# Substitutions in a minibinder against UPF0301 protein Swit_2673

The target was UPF0301 protein Swit_2673 from *Rhizorhabdus wittichii*.

Target sequence: MDAPASLRGQLLLAMPGIGDPRFEKAVIAMCAHDENGALGVGVDRVMPGITLHGLLEQLDVDPGIAPDCDILLGGPVEQRRGFVLHSTDWLGEDSLLVEDRWCLTSTLDVLRAIAEGKGPARWLVALGYAGWGEGQLDGEMRRHGWLATRAEDGLIFDHRPPRRWEAAMRSAGIDPRLLAATSGQA

Starting binder sequence: SEMESLKAIIEILREIVPVMESLVKKYGDKDLEKLLKQVQKLLKKLEKKYENGEPMSKKDYKTLWYLVIKYYFPN

All structures and binding effects described here were computed rather than measured.

## 1. p.Leu23Asn + p.Leu32Asp + p.Lys70Asp

When altered by p.Leu23Asn + p.Leu32Asp + p.Lys70Asp, the binder was predicted to bind less strongly than the starting design. Its Leu23 had rested against target Glu78 and Arg80, while Leu32 grazed that arginine and the Lys70 backbone hydrogen-bonded to it. The mutant could not be placed reliably, so the cause remained unresolved. The starting design stayed the current lead.

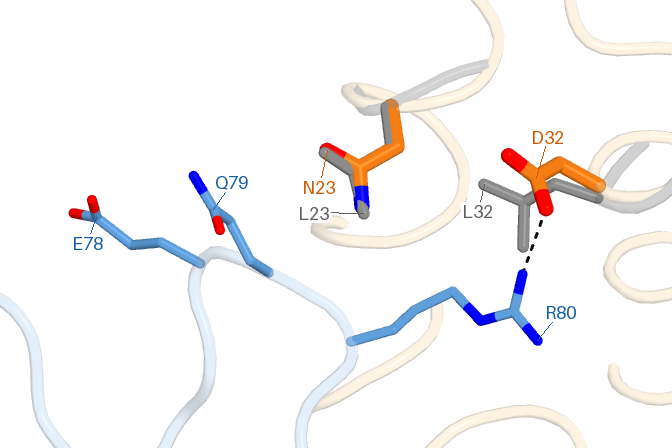
Binder p.Leu23Asn + p.Leu32Asp near target Glu78, Gln79 and Arg80, with the old binder overlaid on the new pose, old side chains in gray, new ones in orange and target residues in blue. Here and below, any dashes link polar atoms that lie close in one sampled model; only those that persist from model to model count as bonds in the text.

## 2. p.Ile12Phe

The p.Ile12Phe mutant's predicted affinity stayed about level with that of the current lead. In the binder's first helix, Ile12 had touched target Met47, Pro48 and Leu73. The mutant docked differently, its larger ring meeting only Pro48, and was not retained.

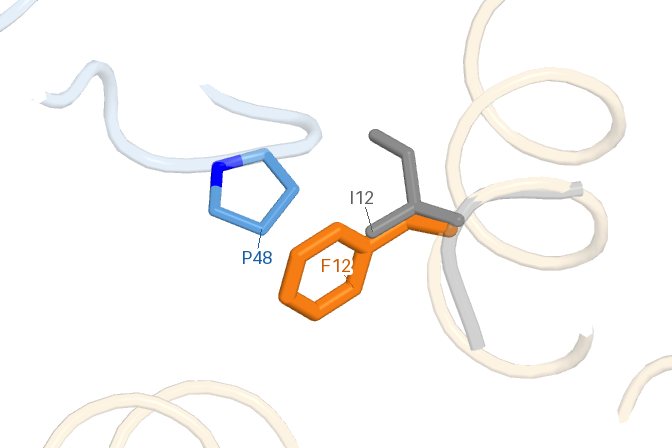
Binder p.Ile12Phe beside target Pro48, with the old binder overlaid on the new pose.

## 3. p.Glu15Tyr + p.Leu23Tyr + p.Tyr72Leu

With p.Glu15Tyr + p.Leu23Tyr + p.Tyr72Leu, the binder's modelled hold on the target loosened. Binder Glu15 had formed a salt bridge with target Arg45, Leu23 had met target Glu78 and Arg80, and Tyr72 had lain against target Leu127 and Gly128. Losing the charge pair or the ring at position 72 may have mattered, but the discarded mutant gave no dependable structure for comparison.

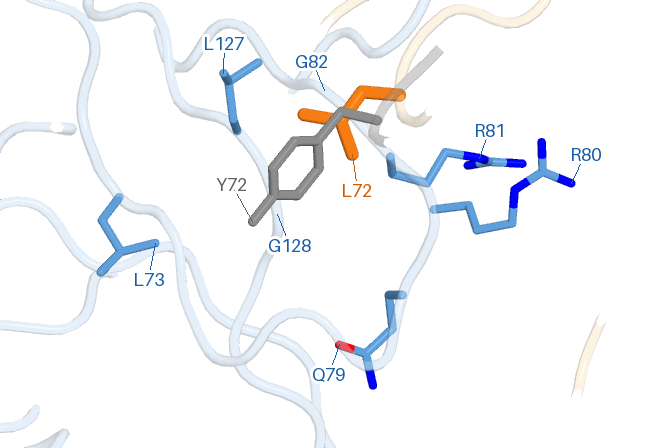
Binder p.Tyr72Leu among target residues including Arg80, Leu127 and Gly128.

## 4. p.Trp65Ile

Owing to p.Trp65Ile, the predicted interaction was greatly reinforced. In the binder's third helix, Trp65 had covered target Gly49, Ile50 and Gly54 and donated a hydrogen bond to the Gly49 backbone. Isoleucine kept only the Gly54 contact.

The first helix also changed partners: binder Ile9 reached target Gly49, and binder Glu15 and Ile16 reached target Val77. In exchange, Ile12 left target Met47, and Glu15 lost target Arg22 and its salt bridge to Arg45. The bulky indole may have prevented a better seating of the helices, at a cost exceeding the value of its own contacts. This mutant became the current lead.

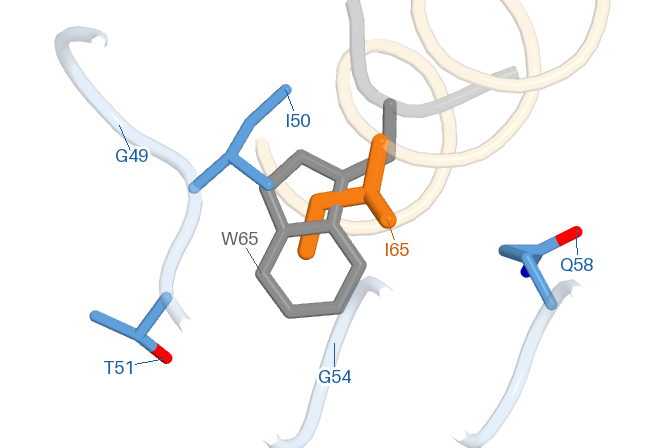
Binder p.Trp65Ile near target Gly49, Ile50, Gly54 and Gln58.

## 5. p.Ile12Phe

When p.Ile12Phe was applied to this lead, it was predicted to bind about as strongly as before. Binder Ile12 had touched only target Pro48, whereas the ring also reached Met47, Leu73 and Val77. However, binder Ala8 and Tyr61 parted from target Pro48 and Gly49, respectively, perhaps offsetting the wider hydrophobic coverage. The substitution was not adopted.

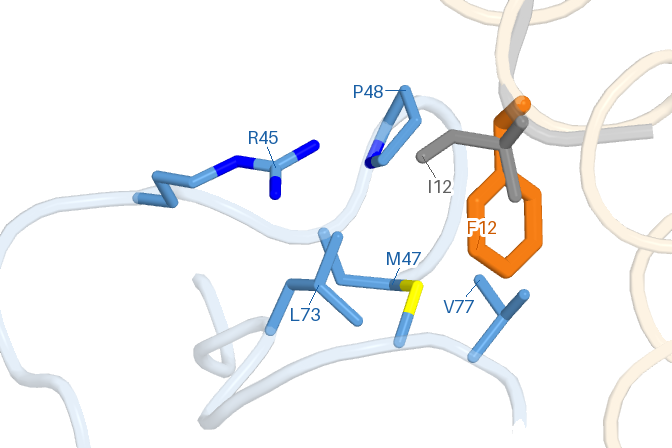
Binder p.Ile12Phe among target Arg45, Met47, Pro48, Leu73 and Val77.

## 6. p.Glu15Asp

The p.Glu15Asp mutant's computed affinity remained close to that of the current lead, which was kept. Both acidic side chains lay against target Val77, and binder Ile69 gained contact with target Ile50. Glu15 had no steady salt bridge in this lead, which may explain why shortening it mattered little.

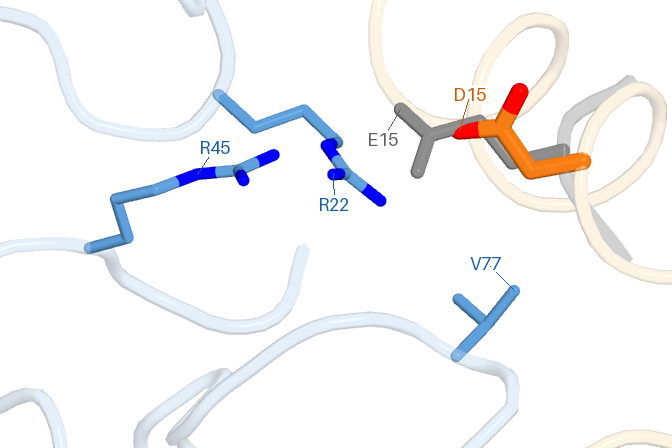
Binder p.Glu15Asp near target Arg22, Arg45 and Val77.

## 7. p.Ser5Glu + p.Ile16Leu + p.Leu64Tyr

With p.Ser5Glu + p.Ile16Leu + p.Leu64Tyr, the binder's predicted hold tightened. Its Leu64 had met only target Gly49, whereas Tyr64 spanned Pro48, Gly49 and Ile50 and hydrogen-bonded to the Pro48 backbone. Binder Glu5 brushed the same loop, where serine had made no lasting contact, and Leu16 preserved the contact with target Val77.

Tyrosine can lay its ring across a loop while its hydroxyl engages a backbone carbonyl, making it a plausible contributor, although it was not tested alone. All three substitutions entered the current lead.

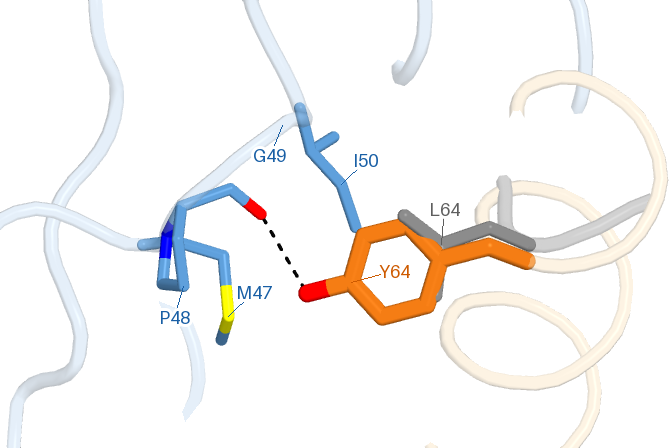
Binder p.Leu64Tyr beside target Met47, Pro48, Gly49 and Ile50.

## 8. p.Val19Glu + p.Gln40Lys

Owing to p.Val19Glu + p.Gln40Lys, the modelled interaction was severely undermined. Binder Val19 had sat against target Val77 and Glu78, but Glu19 found no stable partner and the binder docked differently. Position 40, in its second helix, had no steady contact in either form. A carboxylate was probably ill suited to a site both hydrophobic and acidic, although that substitution was not isolated. The mutant was rejected.

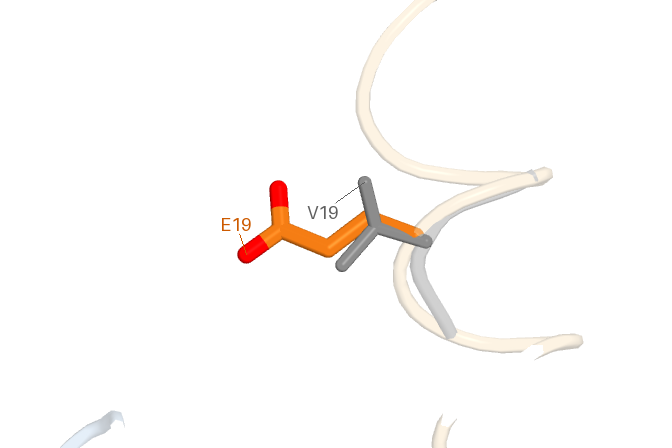
Binder p.Val19Glu, with the old binder overlaid on the new pose and no target residue near enough to draw.

## 9. p.Glu5Leu

Carrying p.Glu5Leu, the binder was expected to bind about as strongly as the current lead. Its Glu5 had skimmed target Pro48 and Gly49, and leucine settled on Pro48. Binder Tyr72 and Phe73 also gained target Arg81 and Gly82, respectively. Position 5 appeared peripheral enough to accept either chemistry, and glutamate was kept.

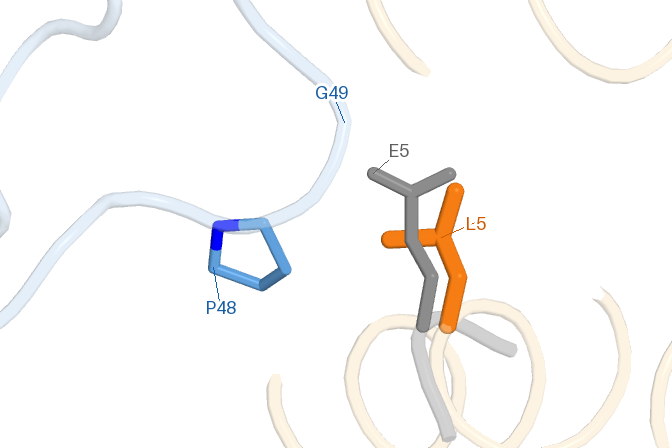
Binder p.Glu5Leu near target Pro48 and Gly49.

## 10. p.Ile12Tyr + p.Glu15Pro + p.Tyr71Phe

The p.Ile12Tyr + p.Glu15Pro + p.Tyr71Phe mutant's predicted affinity sank far below that of the current lead. In the lead, binder Glu15 touched target Val77 and again paired with Arg45, while binder Tyr71 hydrogen-bonded to the Val77 backbone and, through its own backbone, to target Arg80.

The mutant adopted another pose, in which Pro15 had no steady partner, Phe71 engaged target Arg22 instead, and Tyr12 still met target Pro48. Proline may have distorted the first helix, and phenylalanine lacked the hydrogen-bonding hydroxyl, but their effects could not be separated. The lead was unchanged.

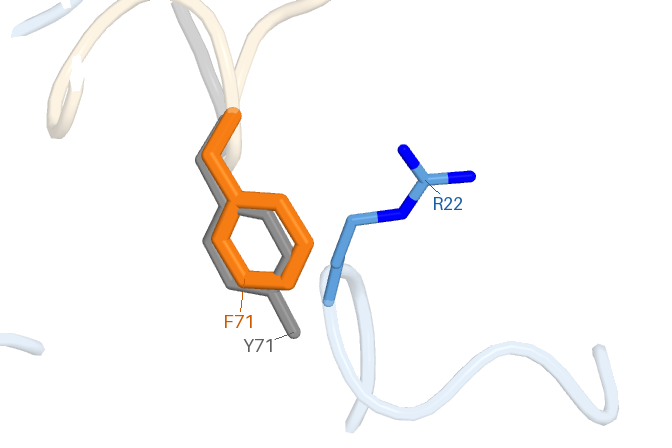
Binder p.Tyr71Phe near target Arg22, with the old binder overlaid on the new pose.

## 11. p.Ile12Phe + p.Tyr61Lys

With p.Ile12Phe + p.Tyr61Lys, the computed hold tightened slightly. Binder position 12 extended its reach from target Pro48 to Met47, Leu73 and Val77, and Lys61 rested on target Gly49, which tyrosine had only grazed. Binder Glu5, Tyr72 and Phe73 gained target Gly49, Met47 and Gly82, respectively.

Because p.Ile12Phe alone had been neutral in earlier leads, the small gain may have depended on Lys61 or on the intervening substitutions. The pair was carried into the current lead.

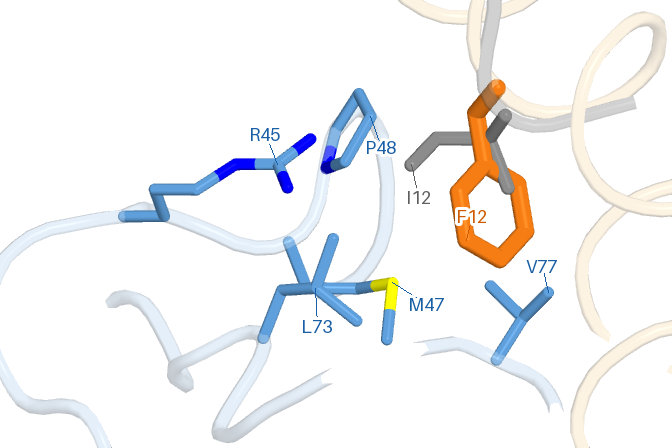
Binder p.Ile12Phe with target Arg45, Met47, Pro48, Leu73 and Val77.

## 12. p.Glu5His + p.Glu15Trp

Owing to p.Glu5His + p.Glu15Trp, the predicted interaction was slightly undermined. Binder Trp15 spread over target Arg22, Leu73, Pro76 and Val77 but forfeited the salt bridge to Arg45. Binder positions 5 and 61 both lost target Gly49. The added nonpolar surface apparently fell just short of compensating, and neither substitution was kept.

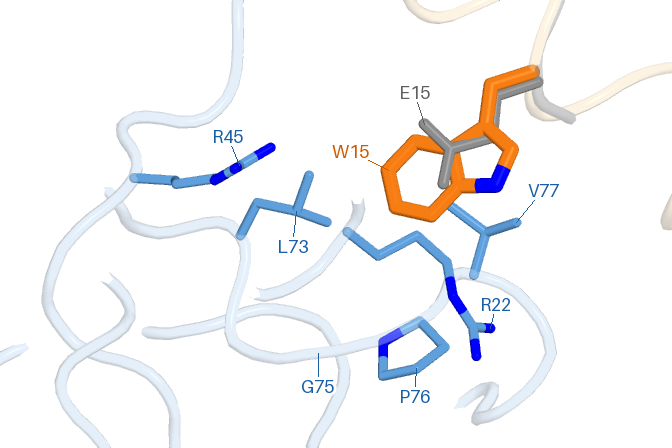
Binder p.Glu15Trp among target Arg22, Arg45, Leu73, Pro76 and Val77.

## 13. p.Val19Leu + p.Leu32Trp + p.Tyr64Ile

When altered by p.Val19Leu + p.Leu32Trp + p.Tyr64Ile, the binder was predicted to bind far less strongly. Its Ile64 scarcely reached target Ile50 and lacked tyrosine's hydrogen bond to target Pro48. Binder Leu19 exchanged target Glu78 for Pro76, Trp32 made fuller contact with target Arg80, and Phe12 and Glu15 lost target Val77. Both the uncovered loop and displacement by the larger side chains may have contributed. The mutant was set aside.

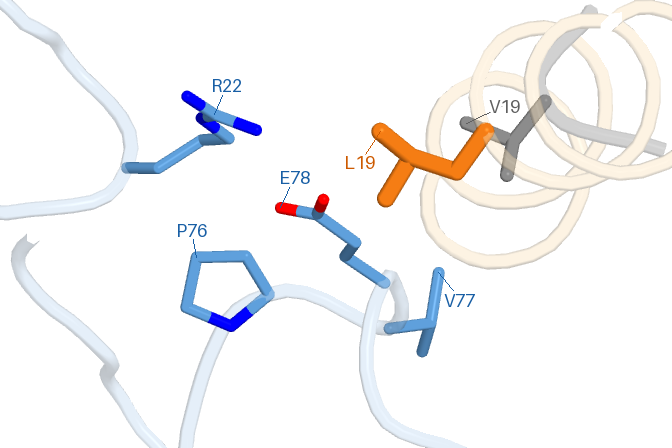
Binder p.Val19Leu near target Arg22, Pro76, Val77 and Glu78.

## 14. p.Glu15Ala + p.Tyr64Val + p.Ile65Val

The p.Glu15Ala + p.Tyr64Val + p.Ile65Val mutant's modelled affinity fell below that of the current lead. Binder Ala15 could not pair with target Arg45, Val64 lost the target's Pro48–Ile50 loop, and Val65 kept target Gly54 but not Ile50 or Gln58. The shorter side chains seemingly lacked the necessary reach, and none was retained.

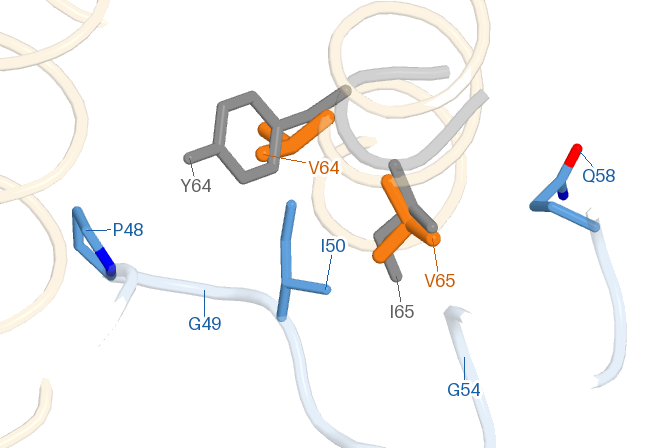
Binder p.Tyr64Val + p.Ile65Val near target Pro48, Gly49, Ile50, Gly54 and Gln58.

## 15. p.Tyr66Ser

With p.Tyr66Ser, the binder's predicted hold was essentially unchanged. Its Tyr66 had leaned on target Gln58, which serine hardly reached, and some nearby contacts lapsed while binder Pro74 gained target Arg80. The ring therefore appeared dispensable, although the current lead kept it.

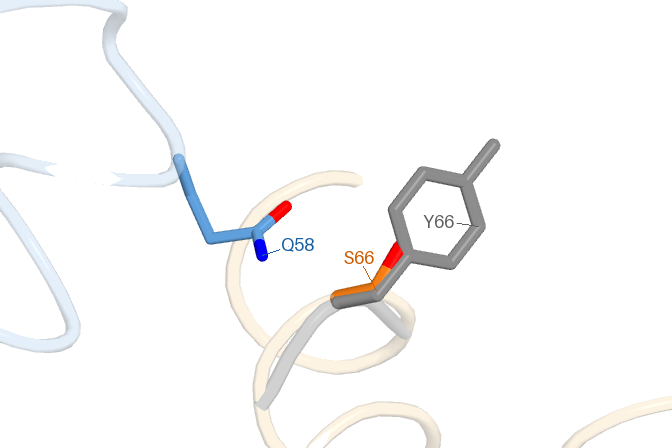
Binder p.Tyr66Ser beside target Gln58.

## 16. p.Phe12Asn + p.Leu32Gln

After p.Phe12Asn + p.Leu32Gln, the computed interaction was largely undisturbed. Binder Asn12 retained only target Pro48 from the ring's hydrophobic patch, and Gln32 grazed target Arg80 as leucine had. Binder Leu23 gained contact with that arginine, but the contacts did not clearly explain why losing the ring cost so little. The current lead stood.

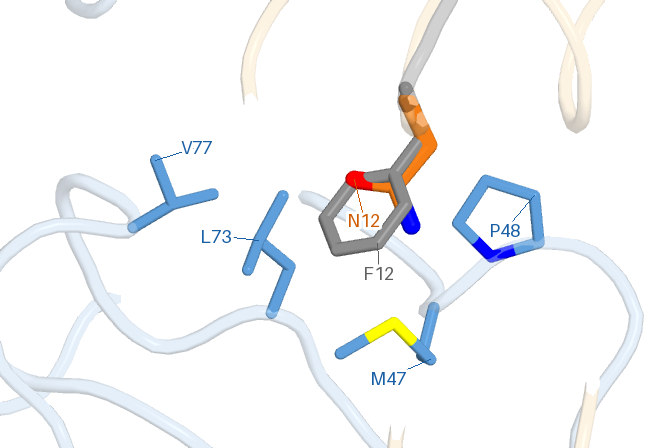
Binder p.Phe12Asn near target Met47, Pro48, Leu73 and Val77.

## The final design and the target's preferences

Mutant 11 was the best design overall and was predicted to bind far more strongly than the starting binder. It carried p.Ser5Glu + p.Ile12Phe + p.Ile16Leu + p.Tyr61Lys + p.Leu64Tyr + p.Trp65Ile.

Final binder sequence: SEMEELKAIIEFLRELVPVMESLVKKYGDKDLEKLLKQVQKLLKKLEKKYENGEPMSKKDKKTYIYLVIKYYFPN

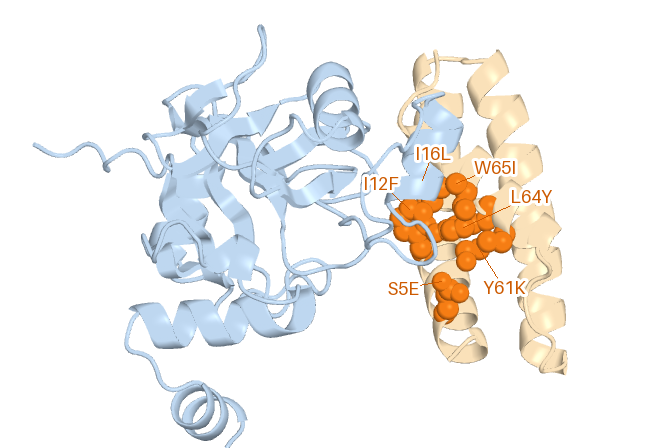
The final complex, with the target in pale blue, the binder in pale orange and side chains differing from the start as orange spheres.

Around the target's Pro48–Ile50 loop and the adjoining helix, the predictions most clearly favored isoleucine over bulky tryptophan at binder position 65. Combined substitutions also supported tyrosine at 64, to cover the loop and hydrogen-bond to its backbone. Along target Val77–Arg80, they pointed to a small hydrophobic residue at binder position 19 and tyrosine at 71. Binder Glu15 could pair with target Arg45, although aspartate was tolerated when that bridge was absent.

The rest of the modelled interface was mainly hydrophobic and was not probed singly. Binder Ile9, Leu16, Val68 and Ile69 covered target Pro48, Val77, Ile50 and Leu55, respectively, while binder Tyr72 and Phe73 met target Leu127. Binder positions 5, 12 and 66 accepted varied side chains, and extra contacts there did not by themselves improve predicted binding. On the evidence of combined substitutions, the predictions favored avoiding an acid at binder position 19, proline at 15, short branched residues at 64 and loss of the hydroxyl at 71.